Editing a minibinder against FlgN

The target is the flagellar biosynthesis protein FlgN from Desulfobulbus: MDNALIEQSLTQYRRIAEMYGQIEQALQNRQMDTLASLCADMNILQEEIKGNDAAMLDLLRQSPALKKDERMRELVALMDKIRGQNNRLTVQLKNIMAVQRSELQKLQQGSTVLQGYRPASDHTGKRISVSN

The starting binder has 90 residues: SKVQEAFKDLLEALEEAFEKDEDLDYQPYIDRVLEAAEEEGVDIDEVEEIIGKHINYHIDPRLMRNLKREDRQLKIVIAEVLDIPLSALN

Predicted complex (target, then binder):
Amino acid sequence: MDNALIEQSLTQYRRIAEMYGQIEQALQNRQMDTLASLCADMNILQEEIKGNDAAMLDLLRQSPALKKDERMRELVALMDKIRGQNNRLTVQLKNIMAVQRSELQKLQQGSTVLQGYRPASDHTGKRISVSN
Amino acid sequence: SKVQEAFKDLLEALEEAFEKDEDLDYQPYIDRVLEAAEEEGVDIDEVEEIIGKHINYHIDPRLMRNLKREDRQLKIVIAEVLDIPLSALN
């Protein structure tokens, strides 16, 4: 019973750590279709884990001695690793957004097309109406 | 111009997403820029090409939200196992 919940938690979080590795790789390699697929799969796995976490937390509150189990130490170490992966991904995403913001600002400042500027001589319409 | 206004809206949305640590879904904002360009007689193909060079990397807008949610869940479990308050974890 308690062995099954702890072992399932370890299995699920090992899958999470593996998927975070794949997500990090896909992000670094700009593989956006792969990234989208992995994010969808991660969301499904996270919902499964939420149920097992709730059951395990209830068990730990009823039987606090289980917090000293060696497998619980392994689980915490794994979760710390996952938090590290999570933080690195968060930083990478913020950097991508910052680069995107900078590029779009430069584009706005440097492009007459995006500024909406159309000199009157840009008729094609000079083209038509200006020939007055 | 309407093109300038639409592009400014994109930049403001990106700034807001950045401040909230959220990804942005660029497509609605790109669509508005292209619509404005069409209305003003600006070369739509040129606008789309220029923007596309800088925004072809669409990140799923749910990724940042999922990262935040997972980190919160991890903190809850870790705090319980270690007998510390949740506030002790960043």

The site runs along the target's helices. The binder's third helix lays hydrophobic side chains against target Y13, Y20, M79, L89 and L93, with salt bridges to target R61 and R83 nearby. Its first helix meets the target from K94 to Q115.

All structures here are computed, and whether an edit strengthens, weakens or maintains binding is likewise calculated, not measured. Each design is compared with the incumbent, the best so far. Residues belong to the binder unless assigned to the target.

1. Q: Determine whether the Y57->M variant is predicted to retain, exceed or fall short of the incumbent's binding. A: It retains it, in the prediction. Y57, in helix 3, has no consistent partner. Methionine reaches target R30, M32 and I96, and its backbone hydrogen-bonds to target Q100. These additions bring no clear benefit, and the starting design remains the incumbent.

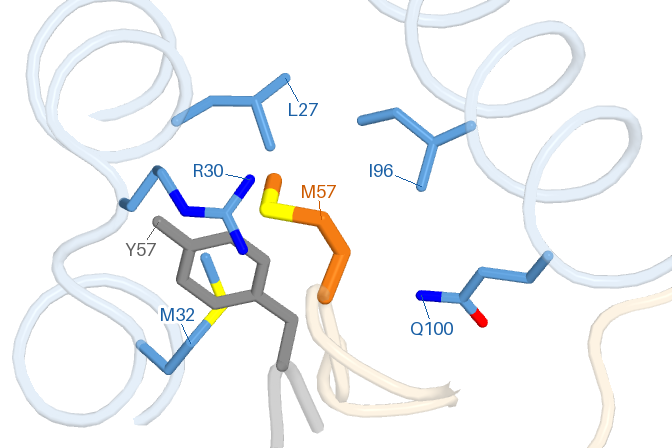
Y57->M near target R30, M32, I96 and Q100, with the old side chain gray, the new one orange and target residues blue. The close-ups each come from a single predicted structure, whose polar contacts are dashed; the description keeps to bonds found in a majority of the models.

2. Q: Assume E70->A is introduced. Is binding predicted to drop? A: No, it is predicted to stay level. In helix 3, E70 rests against target Y20 and hydrogen-bonds to target Q46. Alanine only grazes them, which suggests that the glutamate's bond contributes little overall. The edit is not kept.

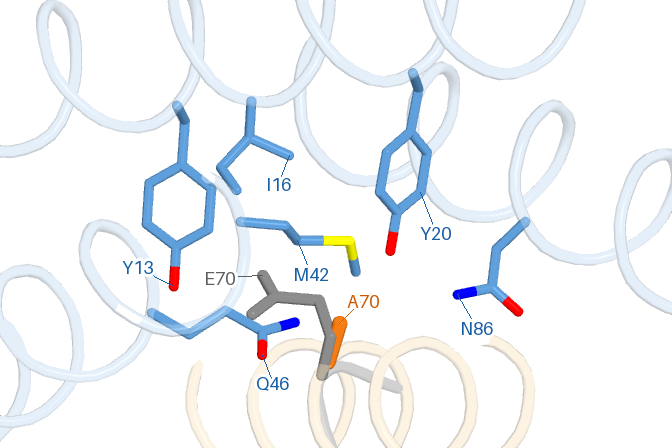
E70->A beside target Y20, M42, Q46 and N86.

3. Q: Is the L74->F variant predicted to improve on the incumbent? A: No, it is a predicted step backward. L74, in helix 3, nestles among target Y13, M79, I82 and R83. Phenylalanine touches the same residues, but the binder moves and R69 loses its hydrogen bonds to target N43 and Q46. The ring is probably too bulky for this pocket, and leucine stays.

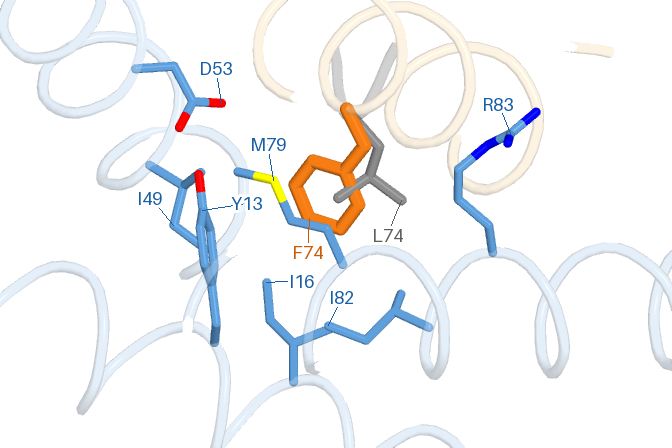
L74->F among target Y13, M79, I82 and R83.

4. Q: If you try E70->F, what outcome for binding would you anticipate? A: Essentially no predicted change. The ring trades glutamate's hydrogen bond to target Q46 for packing against target I16, Q46 and I49. Y57 gains a hydrogen bond to target R30, while R69 loses its bonds to target N43 and Q46. The position seems to accept large and small side chains alike. The incumbent stands.

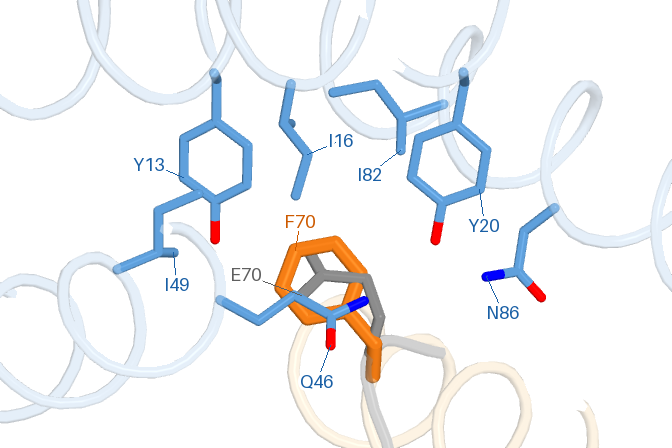
E70->F near target I16, Y20, Q46 and I49.

5. Q: If L11->F goes into the binder, is the modelled complex more or less stable? A: More stable, as modelled. L11, in helix 1, lies against target L104 and Q105. The binder settles differently with phenylalanine, which meets target L114 and Y117, while Q4 and F7 engage target V113. An aromatic ring plausibly suits this leucine and tyrosine surface, though the wider rearrangement may contribute. This design becomes the incumbent.

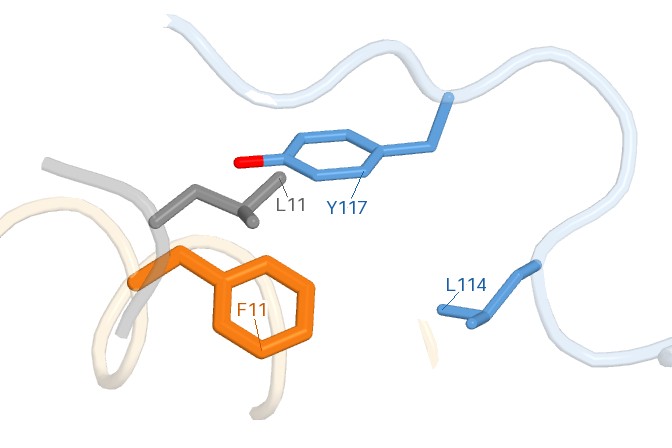
L11->F beside target L114 and Y117, with the old binder superimposed on the new pose.

6. Q: Determine whether the G52->L variant is predicted to retain, exceed or fall short of the incumbent's binding. A: It is predicted to fall short. G52, in helix 3, just brushes target M32, and leucine finds no lasting partner. The binder repositions, and F11 loses target L114 and Y117. That loss may explain the decline, though the contacts do not show why it happens. Glycine stays.

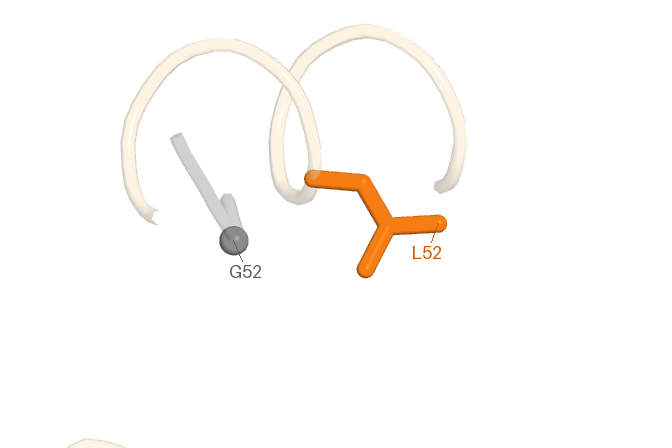
G52->L, with the old binder superimposed on the new pose and no target residue near enough to draw.

7. Q: Assume I59->V is introduced. Is binding predicted to drop? A: Yes, a drop is predicted. In the incumbent, I59 of helix 3 presses against target L35 and A36. Valine, one carbon smaller, gives up both and merely skims target M97. I55 also loses target M32. This hydrophobic patch apparently needs isoleucine's reach, so the edit is discarded.

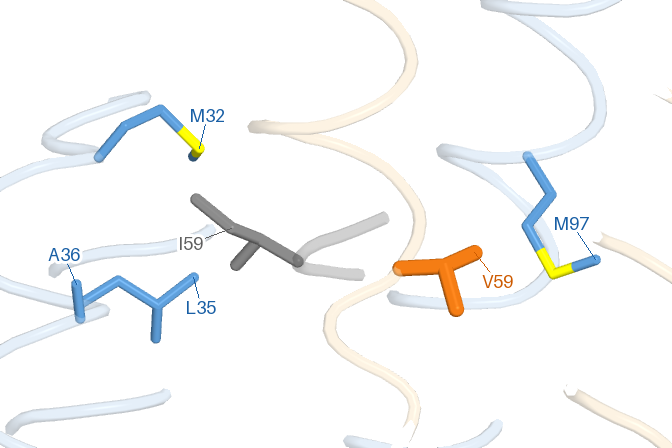
I59->V near target M32, L35, A36 and M97.

8. Q: Is the V77->G variant predicted to improve on the incumbent? A: No, it is a large predicted step backward. V77, in helix 3, sits against target D53 and M79. With glycine, no reliable binding arrangement emerges, so its contacts cannot be read. Removing the side chain probably leaves a cavity, and glycine's flexibility may loosen the helix. Valine stays.

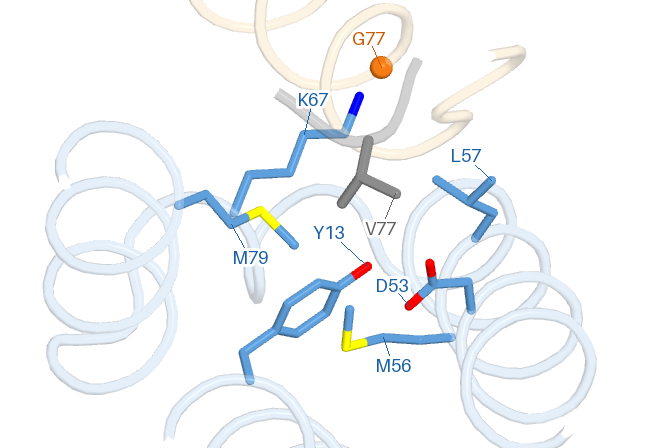
V77->G near target D53, L57 and M79, with the variant superimposed on the earlier pose.

9. Q: If you try E46->W, what outcome for binding would you anticipate? A: A predicted decline. E46, in helix 3, hydrogen-bonds to target S111. Tryptophan loses that bond and hardly reaches target V113. The binder also shifts, separating F11 from target L114 and Y117. The bulky ring may disturb how this stretch of the target meets helix 1. The edit is dropped.

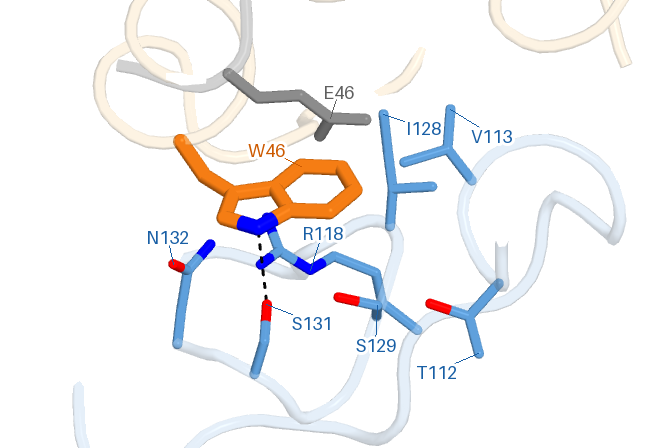
E46->W near target T112, V113 and R118.

10. Q: If E70->H goes into the binder, is the modelled complex more or less stable? A: About equally stable, as modelled. In this incumbent, E70 only skirts its target neighbours. Histidine fits against target I16, Y20 and Q46 and hydrogen-bonds to that tyrosine, while N56 and D60 lose polar links to target R30. As with alanine and phenylalanine, the side chain here seems to matter little. Glutamate stays.

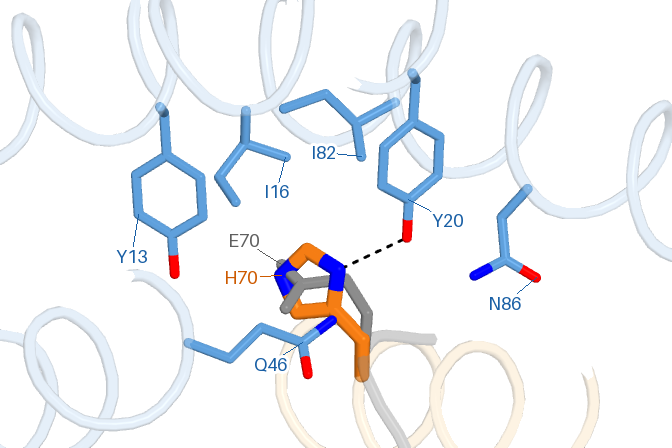
E70->H beside target I16, Y20 and Q46.

11. Q: Determine whether the N66->L variant is predicted to retain, exceed or fall short of the incumbent's binding. A: It is predicted to exceed it. N66, in helix 3, hydrogen-bonds to target N43. Leucine instead covers target C39, M42 and N43, and its backbone bonds to target Q46. Burying the nonpolar cysteine and methionine is probably worth more than the old polar link. The new incumbent carries F11 and L66.

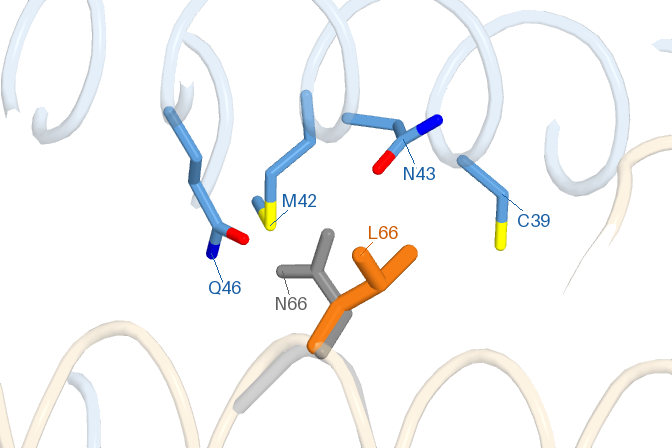
N66->L against target C39, M42, N43 and Q46.

12. Q: Assume P61->L is introduced. Is binding predicted to drop? A: No, it is predicted to rise. P61, in helix 3, touches target M97 and H123. Leucine keeps the methionine and meets target R127, and Y57 now leans on target M97 too. Better nonpolar coverage may help, as may restoring the backbone hydrogen-bond donor that proline lacks. L61 joins F11 and L66 in the incumbent.

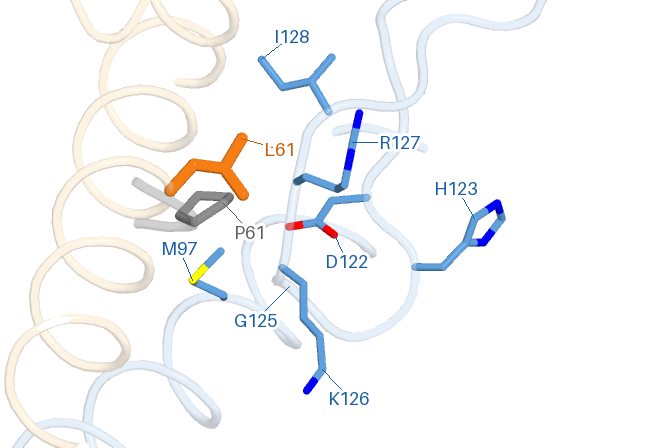
P61->L near target M97, H123 and R127.

13. Q: Is the D71->Y variant predicted to improve on the incumbent? A: No, the two are predicted to be roughly equal. D71, in helix 3, forms a salt bridge with target R83. Tyrosine hydrogen-bonds to that arginine and lies along it and target N86 and N87. The broader contact seems to offset the lost charge pair. The edit is not kept.

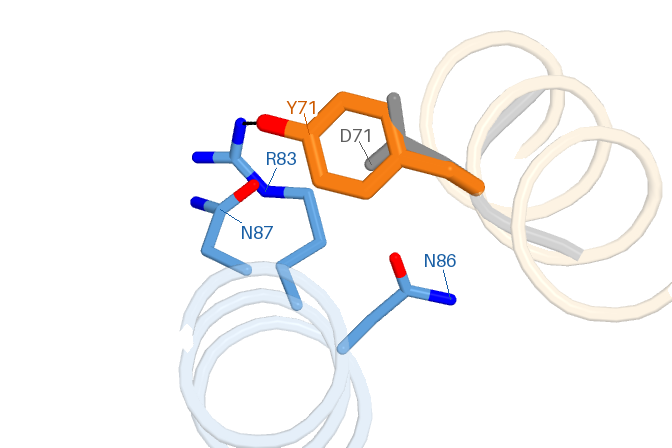
D71->Y beside target R83, N86 and N87.

14. Q: If you try L82->A, what outcome for binding would you anticipate? A: Essentially no predicted change. L82, at the end of helix 3, touches target V76, and alanine lets go of it. The contact is probably peripheral, with neighbouring V81 already covering that valine. The incumbent stands.

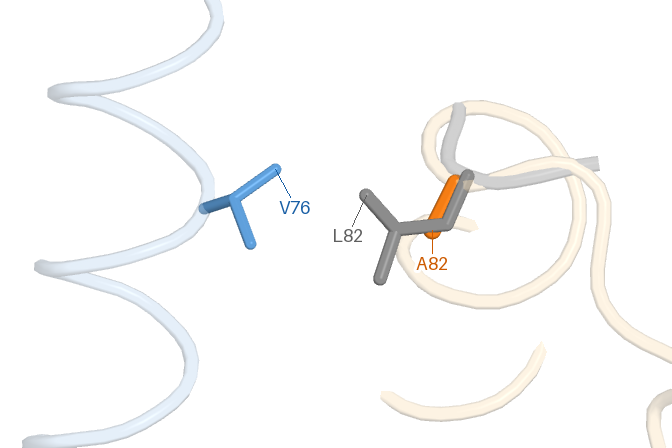
L82->A near target V76.

15. Q: If E15->M goes into the binder, is the modelled complex more or less stable? A: About equally stable, as modelled. In the incumbent, E15 of helix 1 has no persistent hold on the target, and methionine gains none. A hydrophobic side chain presumably offers little without a surface to bury. Glutamate stays.

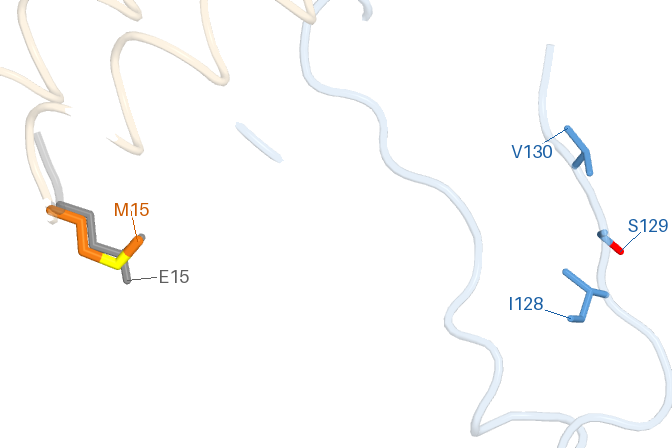
E15->M with target I128, S129 and V130.

16. Q: Determine whether the E49->I variant is predicted to retain, exceed or fall short of the incumbent's binding. A: It is predicted to retain it. E49, in helix 3, rests against target L107. Isoleucine, although hydrophobic, does not maintain that contact, and K8 loses target Y117. Neither contact appears decisive, and the edit is not kept.

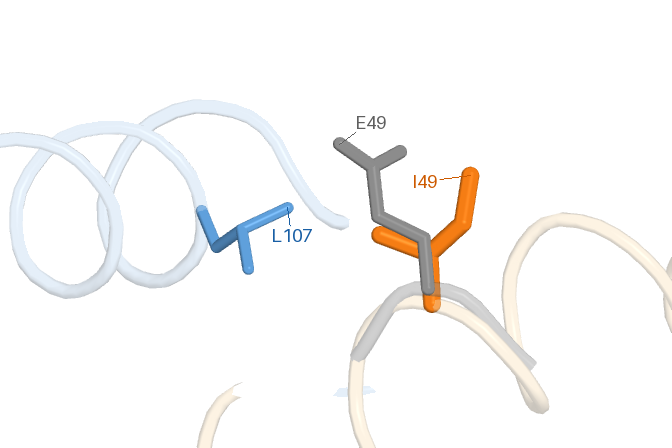
E49->I near target L107.

The best design combines L11->F, N66->L and P61->L, and is predicted to bind far better than the start, with a confidently modelled interface: SKVQEAFKDLFEALEEAFEKDEDLDYQPYIDRVLEAAEEEGVDIDEVEEIIGKHINYHIDLRLMRLLKREDRQLKIVIAEVLDIPLSALN

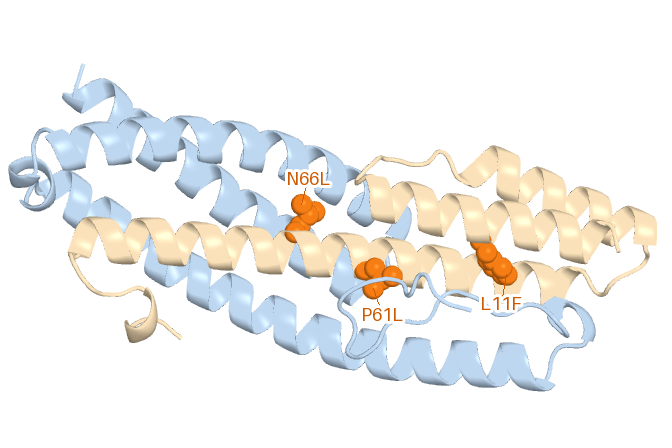
The final complex, with the target pale blue, the binder pale orange and the changed side chains as orange spheres.

The predictions favor well-fitted hydrophobic side chains along helix 3: isoleucine at 59 for target L35 and A36, leucine at 61 for target M97, leucine at 66 for target C39 and M42, leucine at 74 for the pocket at target Y13 and I82, and valine at 77 for target M79. In helix 1, they favor phenylalanine at 11 for target L114 and Y117. L63, M64, L67 and V81 extend the modelled hydrophobic face, and E80 pairs with target R61, but these positions are untested.

Positions 15, 49, 57, 70, 71 and 82 tolerate the substitutions tried, without predicted gain. The predictions argue against trimming I59 or V77, crowding position 74 with a ring, and adding bulk at 46 or 52, where the edits tried pull F11 away from its partners on the target.